The target, a flagellar protein from Bacillaceae: MENGIEKLKHLPLSLYRPIQKKQNDTSFQTLFQEKLTISKHARARLDERNIVISDEKWNLMEDRLSEAKQKGIQDALFLSNEGAFIISVKNSTLITAMNRKEAASQIFTNINGTILLD

The starting design, a 94-residue minibinder: NEEEEEERIRRIARLLAELLQELFGGNPIQFIVAEGASLKEVLTLARFIVDILRARPRSKYAGARAKMEALLEELAKNPEYAEEFREILEELRQ

Modelled complex:
Amino acid sequence: MENGIEKLKHLPLSLYRPIQKKQNDTSFQTLFQEKLTISKHARARLDERNIVISDEKWNLMEDRLSEAKQKGIQDALFLSNEGAFIISVKNSTLITAMNRKEAASQIFTNINGTILLD
Amino acid sequence: NEEEEEERIRRIARLLAELLQELFGGNPIQFIVAEGASLKEVLTLARFIVDILRARPRSKYAGARAKMEALLEELAKNPEYAEEFREILEELRQ
Repeated sequence: MENGIEKLKHLPLSLYRPIQKKQNDTSFQTLFQEKLTISKHARARLDERNIVISDEKWNLMEDRLSEAKQKGIQDALFLSNEGAFIISVKNSTLITAMNRKEAASQIFTNINGTILLD
Repeated sequence: NEEEEEERIRRIARLLAELLQELFGGNPIQFIVAEGASLKEVLTLARFIVDILRARPRSKYAGARAKMEALLEELAKNPEYAEEFREILEELRQ
């Protein structure tokens, strides 16, 4: 169980929505919350850059993923102080992560949504 | 009042997102902000846009730089995060 830290991050975040205070969050919303998985490539990028995503921020990312799907977003750029994240909304998957300087040098031609995390 | 301040922050966030769309070649970009968009979220977006502008040819993006400078000057008037917005503005001017 302790060896599954990535699974624990994913599992606890998908079980409730405590970050959105005063939303009438119910257990059935938690059960239907979109789950965000981390690709092997993205895991490596997070480790290389020492990017730590808190449980609170991960839950927010899953909430925003649900909103992005409703708006028809397919590929999204999620921005935070810690870095920039490319998420396949269609596949509910974190594809890659980069620090802010790296992201600034990119030209993102295939994204159709930008989400602010913080 | 607070509602007017929140609406002003959302309007600025929208303008920043539209500027980001210009920088990405005009591709349609839908913008999702947390309910009640905060100055902290605006700060994150502003930092990113300035990083992009600094990485691009100054003369080609002079219009976008001027827009961003004006937005940062307005943002820096807010007591919360004023120092951070001022720092970003100075980075853009370098």

The site includes the target's strand from Gly113 to Leu116, neighboring strand residues Leu77 to Ser80, and a loop from Gln106 to Asn112. Helices flank it, one bearing Arg64, Glu67 and Lys71, another Arg100 and Ala104. Every structure and binding outcome here is computed, and none has been measured. Each variant is built on the best design so far and compared with it.

## Binder position 27

Does Asn27Arg enhance binding, weaken it or leave it alone? It enhances it, by prediction. The starting design has no reliable placement on the target, whereas this variant docks with loop residue Arg27 resting on the target's Thr109 and hydrogen bonding to its backbone. Arginine's longer reach may provide the foothold. The replacement is kept.

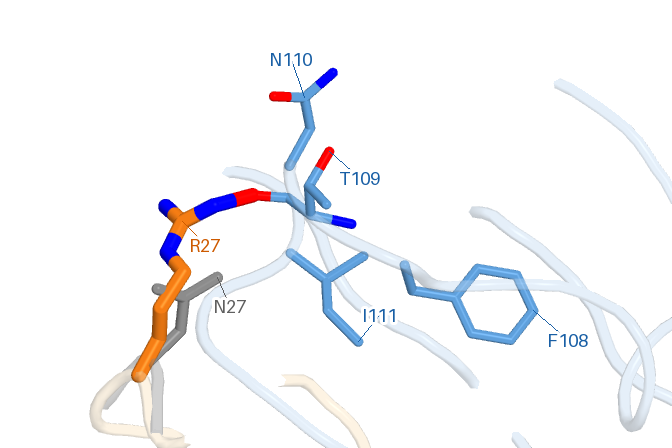
Asn27Arg beside target residues Phe108 to Ile111, with the old side chain gray, the new one orange and the target's residues blue. These views use one predicted model apiece and draw its polar contacts as dashes; only those that persist from model to model count as bonds in the text.

## Positions 29 and 41

Would Ile29Met with Glu41Gln hurt how the binder sticks? No, the pair is predicted to help, and both are kept. In the binder's loop, Ile29 touches only the target's Gly113, while flexible Met29 also reaches Ile111 and Asn112 as the pose shifts. In helix 2, Gln41 has less contact than Glu41 with the target's Leu116 and Asp118, but removes a negative charge near that aspartate. Either change could account for the gain.

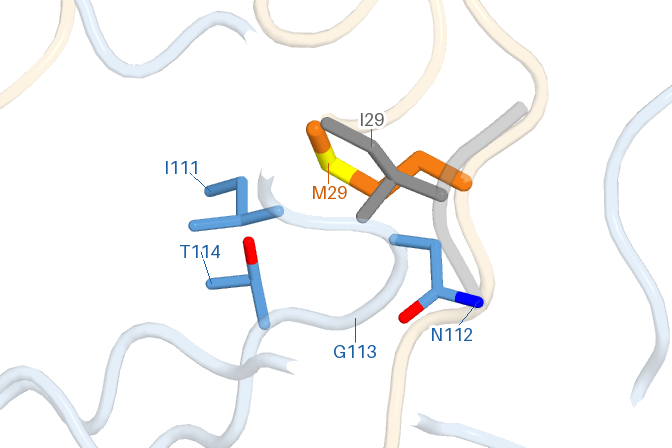
Ile29Met near target residues Ile111 to Thr114, with the old binder laid onto the new pose.

## Position 24

Is Phe24Asn beneficial, detrimental or neutral? Neutral, as modelled, so it is not adopted. Phe24, in helix 1, lies against the target's Leu77, Phe108 and Ile111. In a shifted pose, Asn24 meets the target's Ile107 and Phe108 and hydrogen bonds to the Phe108 backbone. The polar bond may offset the lost hydrophobic contact.

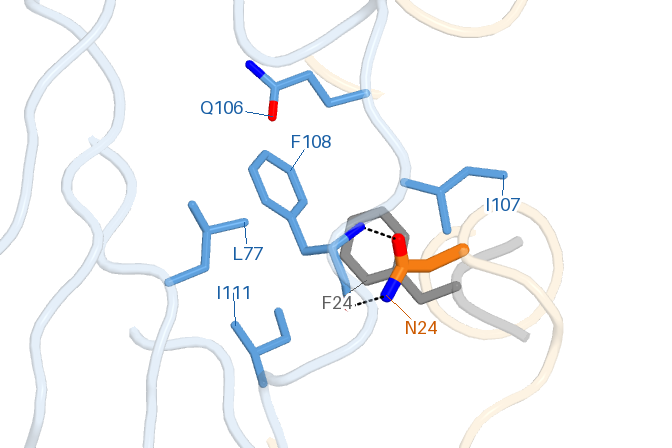
Phe24Asn among the target's Leu77, Ile107, Phe108 and Ile111.

## Positions 51 and 73

How do Asp51Phe and Glu73Ile affect affinity? They are predicted to be strongly detrimental and are rejected. The binder no longer docks reliably. Asp51, in helix 2, forms a salt bridge with the target's Lys101 that phenylalanine cannot make. Binder Glu73 has no lasting target contact, so the lost bridge is the likelier cause, though two new exposed hydrophobic groups could also disturb the fold.

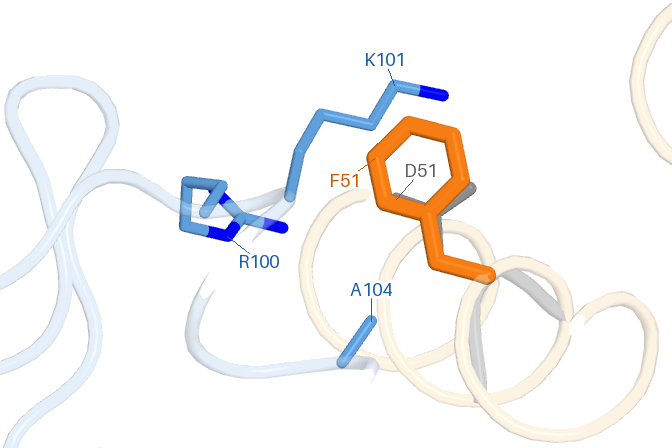
Asp51Phe near the target's Arg100, Lys101 and Ala104, with the variant laid onto the earlier pose.

## Position 44

Would Thr44Glu weaken binding? Yes, it is predicted to, and Thr44 stays. Both side chains only graze the target's Asn81 and Arg100 from helix 2, and the pose shifts. Glutamate gains no salt bridge with that arginine, and the contacts leave the loss unexplained.

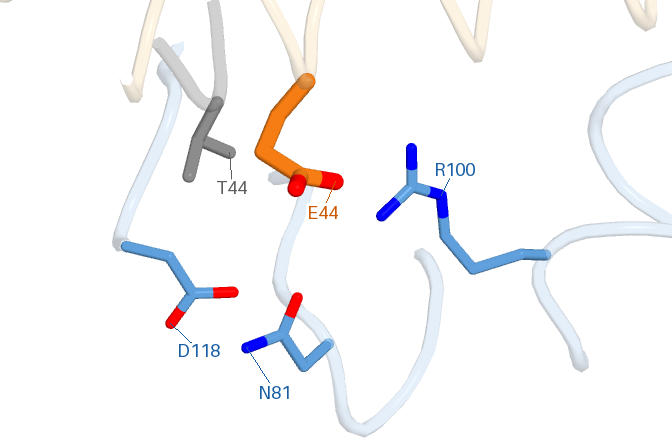
Thr44Glu beside the target's Asn81, Arg100 and Asp118.

## Positions 14 and 67

Do Arg14Tyr and Lys67Ile count as beneficial, detrimental or neutral? Detrimental in the prediction, so neither is kept. Neither original residue holds the target steadily. Tyr14, in helix 1, gains the target's Leu11, Leu15 and Tyr16 and a hydrogen bond to the Pro12 backbone, while Ile67, in helix 3, meets the target's Gly4. The pose shifts, and binder Met29 leaves the target's Gly113. Engaging this N-terminal stretch may compromise the fit at the main site.

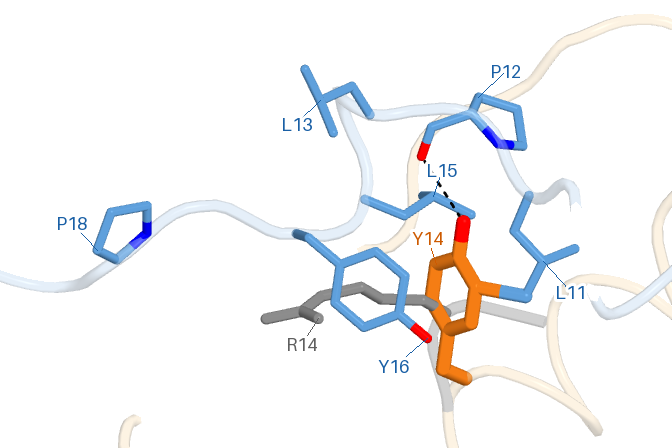
Arg14Tyr with the target's Leu11, Pro12, Leu15 and Tyr16.

## Positions 30 and 33

What do Gln30Leu and Val33Arg do to affinity? They lower it sharply, by prediction, and are discarded. No dependable pose remains. In the binder's loop, Gln30 hydrogen bonds to the target's Lys71 backbone, touches Ile73, and pairs backbone to backbone with Asn112 and Thr114. Val33 rests on the target's Ile19 and Leu116. Leucine cannot form a side-chain hydrogen bond, and arginine may be repelled by the target's nearby Arg64. Either could be responsible.

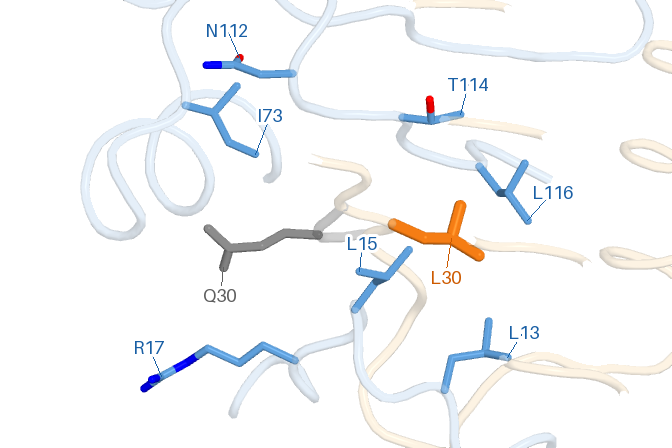
Gln30Leu near the target's Ile73, Asn112 and Thr114.

## Positions 30 and 66

Would Gln30Pro with Ala66Ile loosen the binder's hold? Yes, that is the prediction, and both are dropped. Pro30 loses glutamine's hydrogen bonds and merely brushes the target's Asn112. The pose shifts, and binder Ile32 loses its backbone bond to the target's Thr114. Proline lacks a backbone NH, so it plausibly disrupts the strand-like pairing. Binder position 66, in helix 3, makes no stable target contact either way.

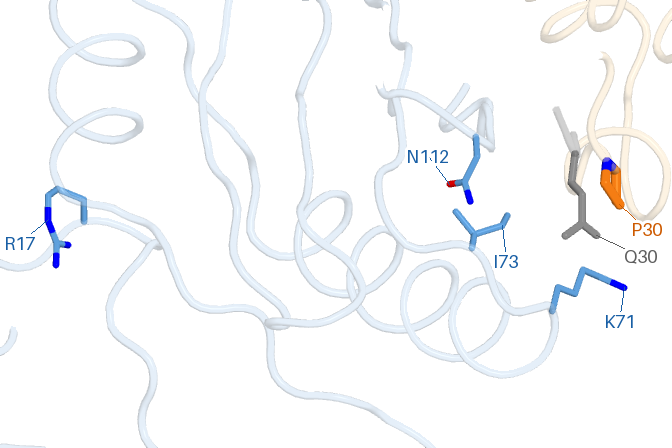
Gln30Pro beside the target's Lys71, Ile73 and Asn112.

## Positions 24 and 88

Which describes Phe24Gln with Ile88Ala: beneficial, detrimental or neutral? Beneficial, as computed, and both carry forward. Gln24 trades phenylalanine's hydrophobic contacts for hydrogen bonds to the target's backbone at Gln106 and Phe108, and the pose shifts. Being longer than asparagine, it may reach two partners where Asn24 bonds to one. Binder position 88, in helix 4, has no regular target contact, but an indirect contribution remains possible.

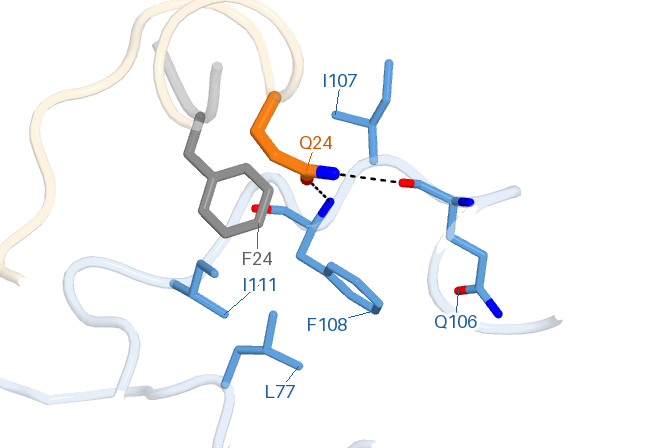
Phe24Gln with the target's Leu77, Gln106, Phe108 and Ile111.

## Positions 6 and 35

Are Glu6Trp and Glu35Tyr enhancing, neutral or detrimental together? They are predicted to be detrimental and are set aside. Neither glutamate has a steady partner on the target. Trp6, in helix 1, finds none either, and loop residue Tyr35 only skims the target's Pro18. The contacts do not explain the decline.

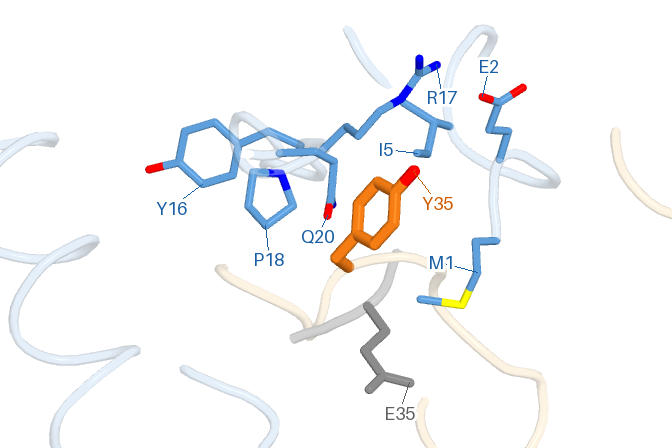
Glu35Tyr near the target's Tyr16, Arg17 and Pro18.

## Positions 30 and 35

Would Gln30Val with Glu35Met hurt binding? Yes, they are expected to, so neither stays. Val30 preserves the backbone pairing with the target's Asn112 and Thr114 and touches Lys71 and Ile73, but loses the hydrogen bond to the Lys71 backbone. Met35 gains no lasting contact. The missing bond is a plausible cause, although both variants that remove binder Glu35 also fare worse.

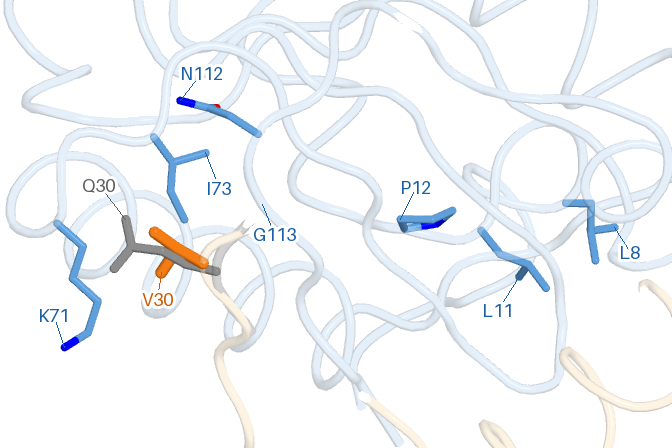
Gln30Val beside the target's Lys71, Ile73 and Asn112.

## Positions 29 and 34

Is Met29Tyr with Ala34Tyr a gain, a loss or neither? A predicted loss, and it is not carried forward. Tyr29 touches the target's Asn112 just as Met29 does. Ala34 lightly contacts the target's Leu60, Arg64 and Leu116, and Tyr34 only Arg64. As the pose shifts, backbone bonds break between binder Gln30 and target Thr114, and between binder Ile32 and target Leu116. The bulky rings may pry the loop off the strand.

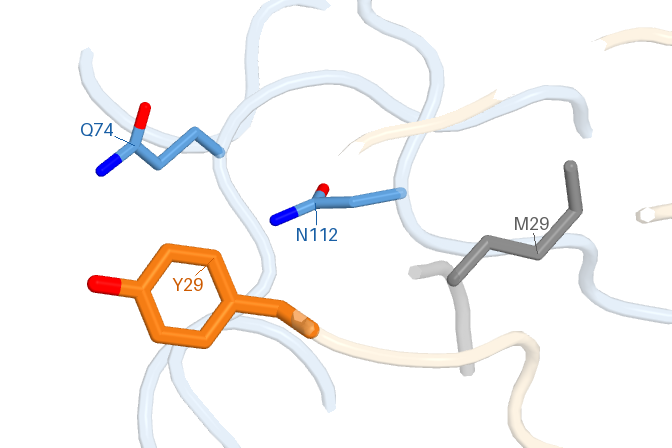
Met29Tyr near the target's Gln74 and Asn112, with the old binder laid onto the new pose.

## Positions 20, 32 and 52

How does affinity respond to Leu20Phe, Ile32Val and Ile52Met? It is predicted to improve, and all three are kept. In helix 1, Leu20 hardly reaches the target's Thr114, while the larger Phe20 lies against both it and Leu77. Val32 retains the target's Glu67, Lys71 and Ile115 but gives up Ala68, Ile73 and the backbone bond to Leu116. Met52, like Ile52, rests on the target's Ala104, and binder Ala55 and Arg56 gain contacts with the target's Ser105 and Ala104, respectively. The fit may improve at both helices, but no replacement can be credited alone.

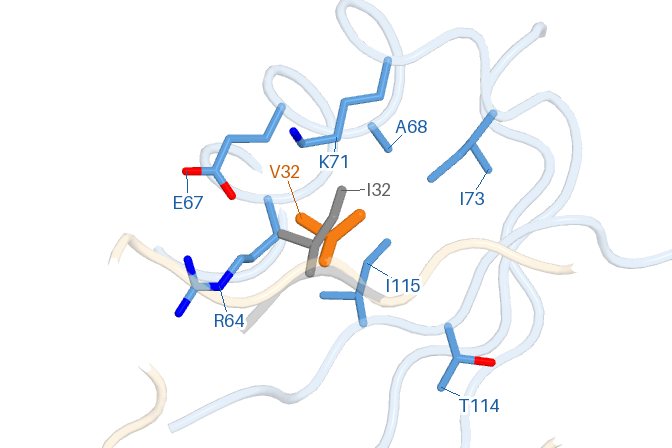
Ile32Val among the target's Glu67, Ala68, Lys71, Ile73 and Ile115.

## Positions 13 and 33

Would Ala13Phe with Val33Glu harm binding? No, they should help, according to the prediction, and both are retained. Phe13 reaches from helix 1 to the target's Leu116, where alanine has no steady contact. Val33 touches only that leucine. Glu33 also hydrogen bonds to its backbone, meets the target's Ile115 and forms a salt bridge with Arg64. Added hydrophobic cover and matched charges may both contribute, even as binder Arg27 loses its hydrogen bond.

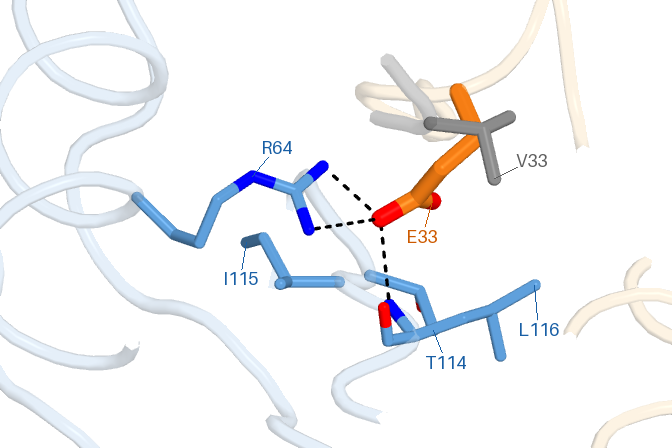
Val33Glu with the target's Arg64, Ile115 and Leu116.

## Positions 51 and 59

Are Asp51Glu and Ser59Gly beneficial, detrimental or neutral? Neutral by prediction, so the best design so far stands. Asp51 now pairs with the target's Arg100, and Glu51 preserves that salt bridge while adding some packing. Binder position 59, in helix 3, has no consistent target contact. The charge at 51 seems to matter more than the length.

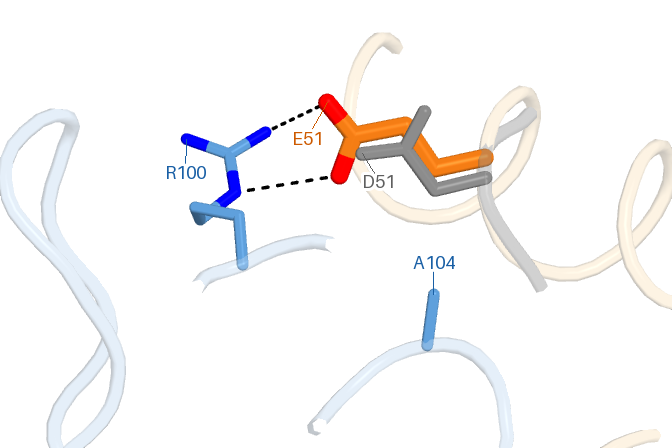
Asp51Glu beside the target's Arg100 and Ala104.

## Positions 7, 45 and 47

What is the effect of Glu7Ala, Leu45Phe and Arg47Glu? A large predicted drop in affinity, and none is kept. Binder position 7 has no steady target contact. In helix 2, Phe45 touches the target's Leu116 as leucine does, and Glu47, like arginine, only grazes the target's Arg100. Despite new contacts from binder Thr44 and Asp51, binder Phe31, Glu33 and Lys40 lose packing against the target's Leu116, Arg64 and Asp118, respectively. Crowding by Phe45 is one possible explanation.

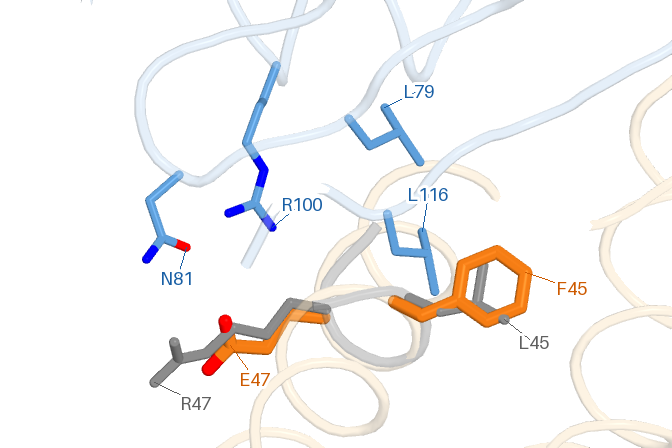
Leu45Phe and Arg47Glu near the target's Leu79, Asn81, Arg100 and Leu116.

## Positions 31, 45 and 81

Would Phe31Val, Leu45Phe and Tyr81Asp weaken the interface? Yes, they are predicted to, and are rejected. Loop residue Phe31 covers the target's Thr114 and Leu116, but the smaller valine reaches only Leu116. Phe45 again adds no partner, and binder position 81 makes no lasting target contact. Binder Glu33 also loses its salt bridge to the target's Arg64, suggesting that the loop sits less snugly.

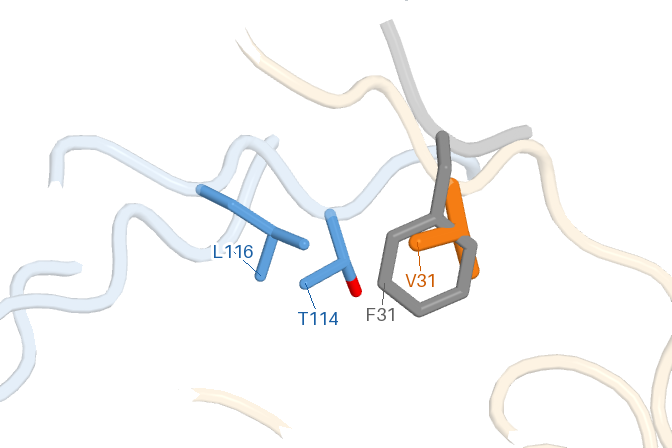
Phe31Val beside the target's Thr114 and Leu116.

## Positions 20 and 41

Do Phe20Leu and Gln41Arg prove beneficial, detrimental or neutral? Strongly detrimental, as modelled, so both are discarded. Leu20 loses phenylalanine's contact with the target's Leu77 and only brushes Thr114. Arg41 still touches the target's Leu116, but forfeits glutamine's hydrogen bond to its backbone and brings a positive charge close to the target's Arg64. Lost packing and repulsion probably compound each other.

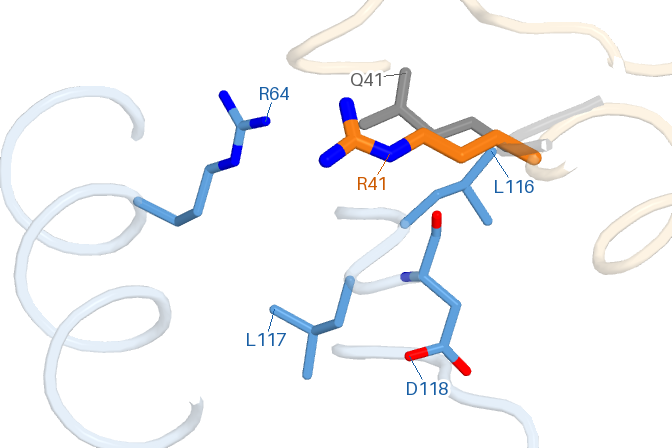
Gln41Arg near the target's Arg64, Leu116 and Asp118.

## Positions 31 and 56

Do Phe31Gln and Arg56Pro raise affinity, lower it or leave it unchanged? They lower it greatly, by prediction, and neither is kept. Polar Gln31 leaves the target's Leu116 and scarcely meets Thr114. Pro56, in the loop after helix 2, loses arginine's hydrogen bond to the target's Ala104 backbone. Binder residues 27, 29 and 32 shed contacts too, which a new salt bridge from binder Glu33 to the target's Lys71 apparently cannot offset.

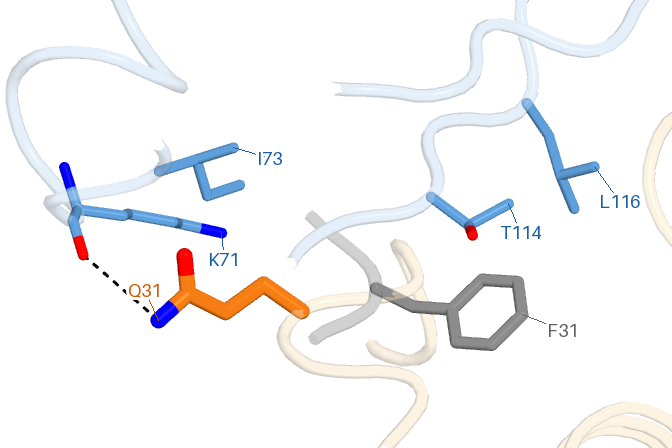
Phe31Gln with the target's Lys71, Ile73, Thr114 and Leu116.

## What does this target want from a binder?

The best design overall is the variant that adds Ala13Phe and Val33Glu. It also carries Leu20Phe, Phe24Gln, Asn27Arg, Ile29Met, Ile32Val, Glu41Gln, Ile52Met and Ile88Ala, and is predicted to bind far better than the start, with a confidently modelled interface.

Its sequence: NEEEEEERIRRIFRLLAELFQELQGGRPMQFVEAEGASLKQVLTLARFIVDMLRARPRSKYAGARAKMEALLEELAKNPEYAEEFREALEELRQ

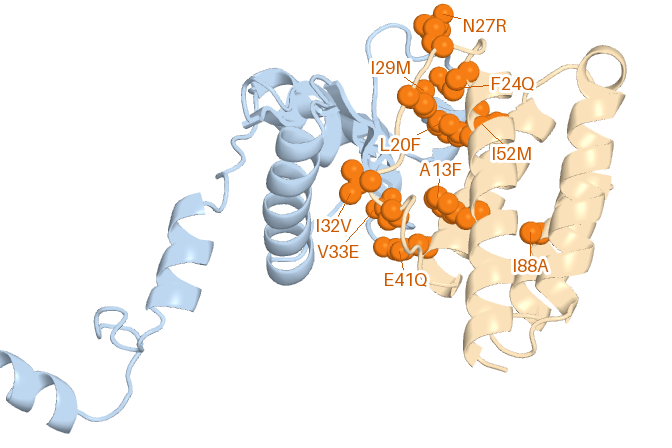
The final complex, with the target pale blue, the binder pale orange and side chains that differ from the start as orange spheres.

The predictions favor a binder loop that runs along the target's Asn112 to Leu116, with Gln30 and Val32 pairing through their backbones. They favor hydrophobic side chains around that strand and its neighbors: binder Phe13, Phe31 and Leu45 on the target's Leu116, Phe20 on Leu77, Met29 on Ile111, and Phe48 and Met52 on Ala104.

Polar side chains are favored where they can reach the target's backbone: binder Gln24 to Gln106 and Phe108, Gln30 to Lys71, Gln41 to Leu116, and Arg56 to Ala104. Binder Arg27 adds a long side chain against the target's Thr109, and acids at binder positions 33 and 51 complement the target's Arg64 and Arg100.

The predictions disfavor glutamate at binder position 44, proline or hydrophobic replacements at 30, smaller residues at 20 and 31, extra bulk at 29, 34 and 45, and positive charge near the target's Arg64. Large hydrophobic groups aimed away from the main site bring no modelled benefit. Since most replacements come in combination, these preferences for individual positions remain inferences.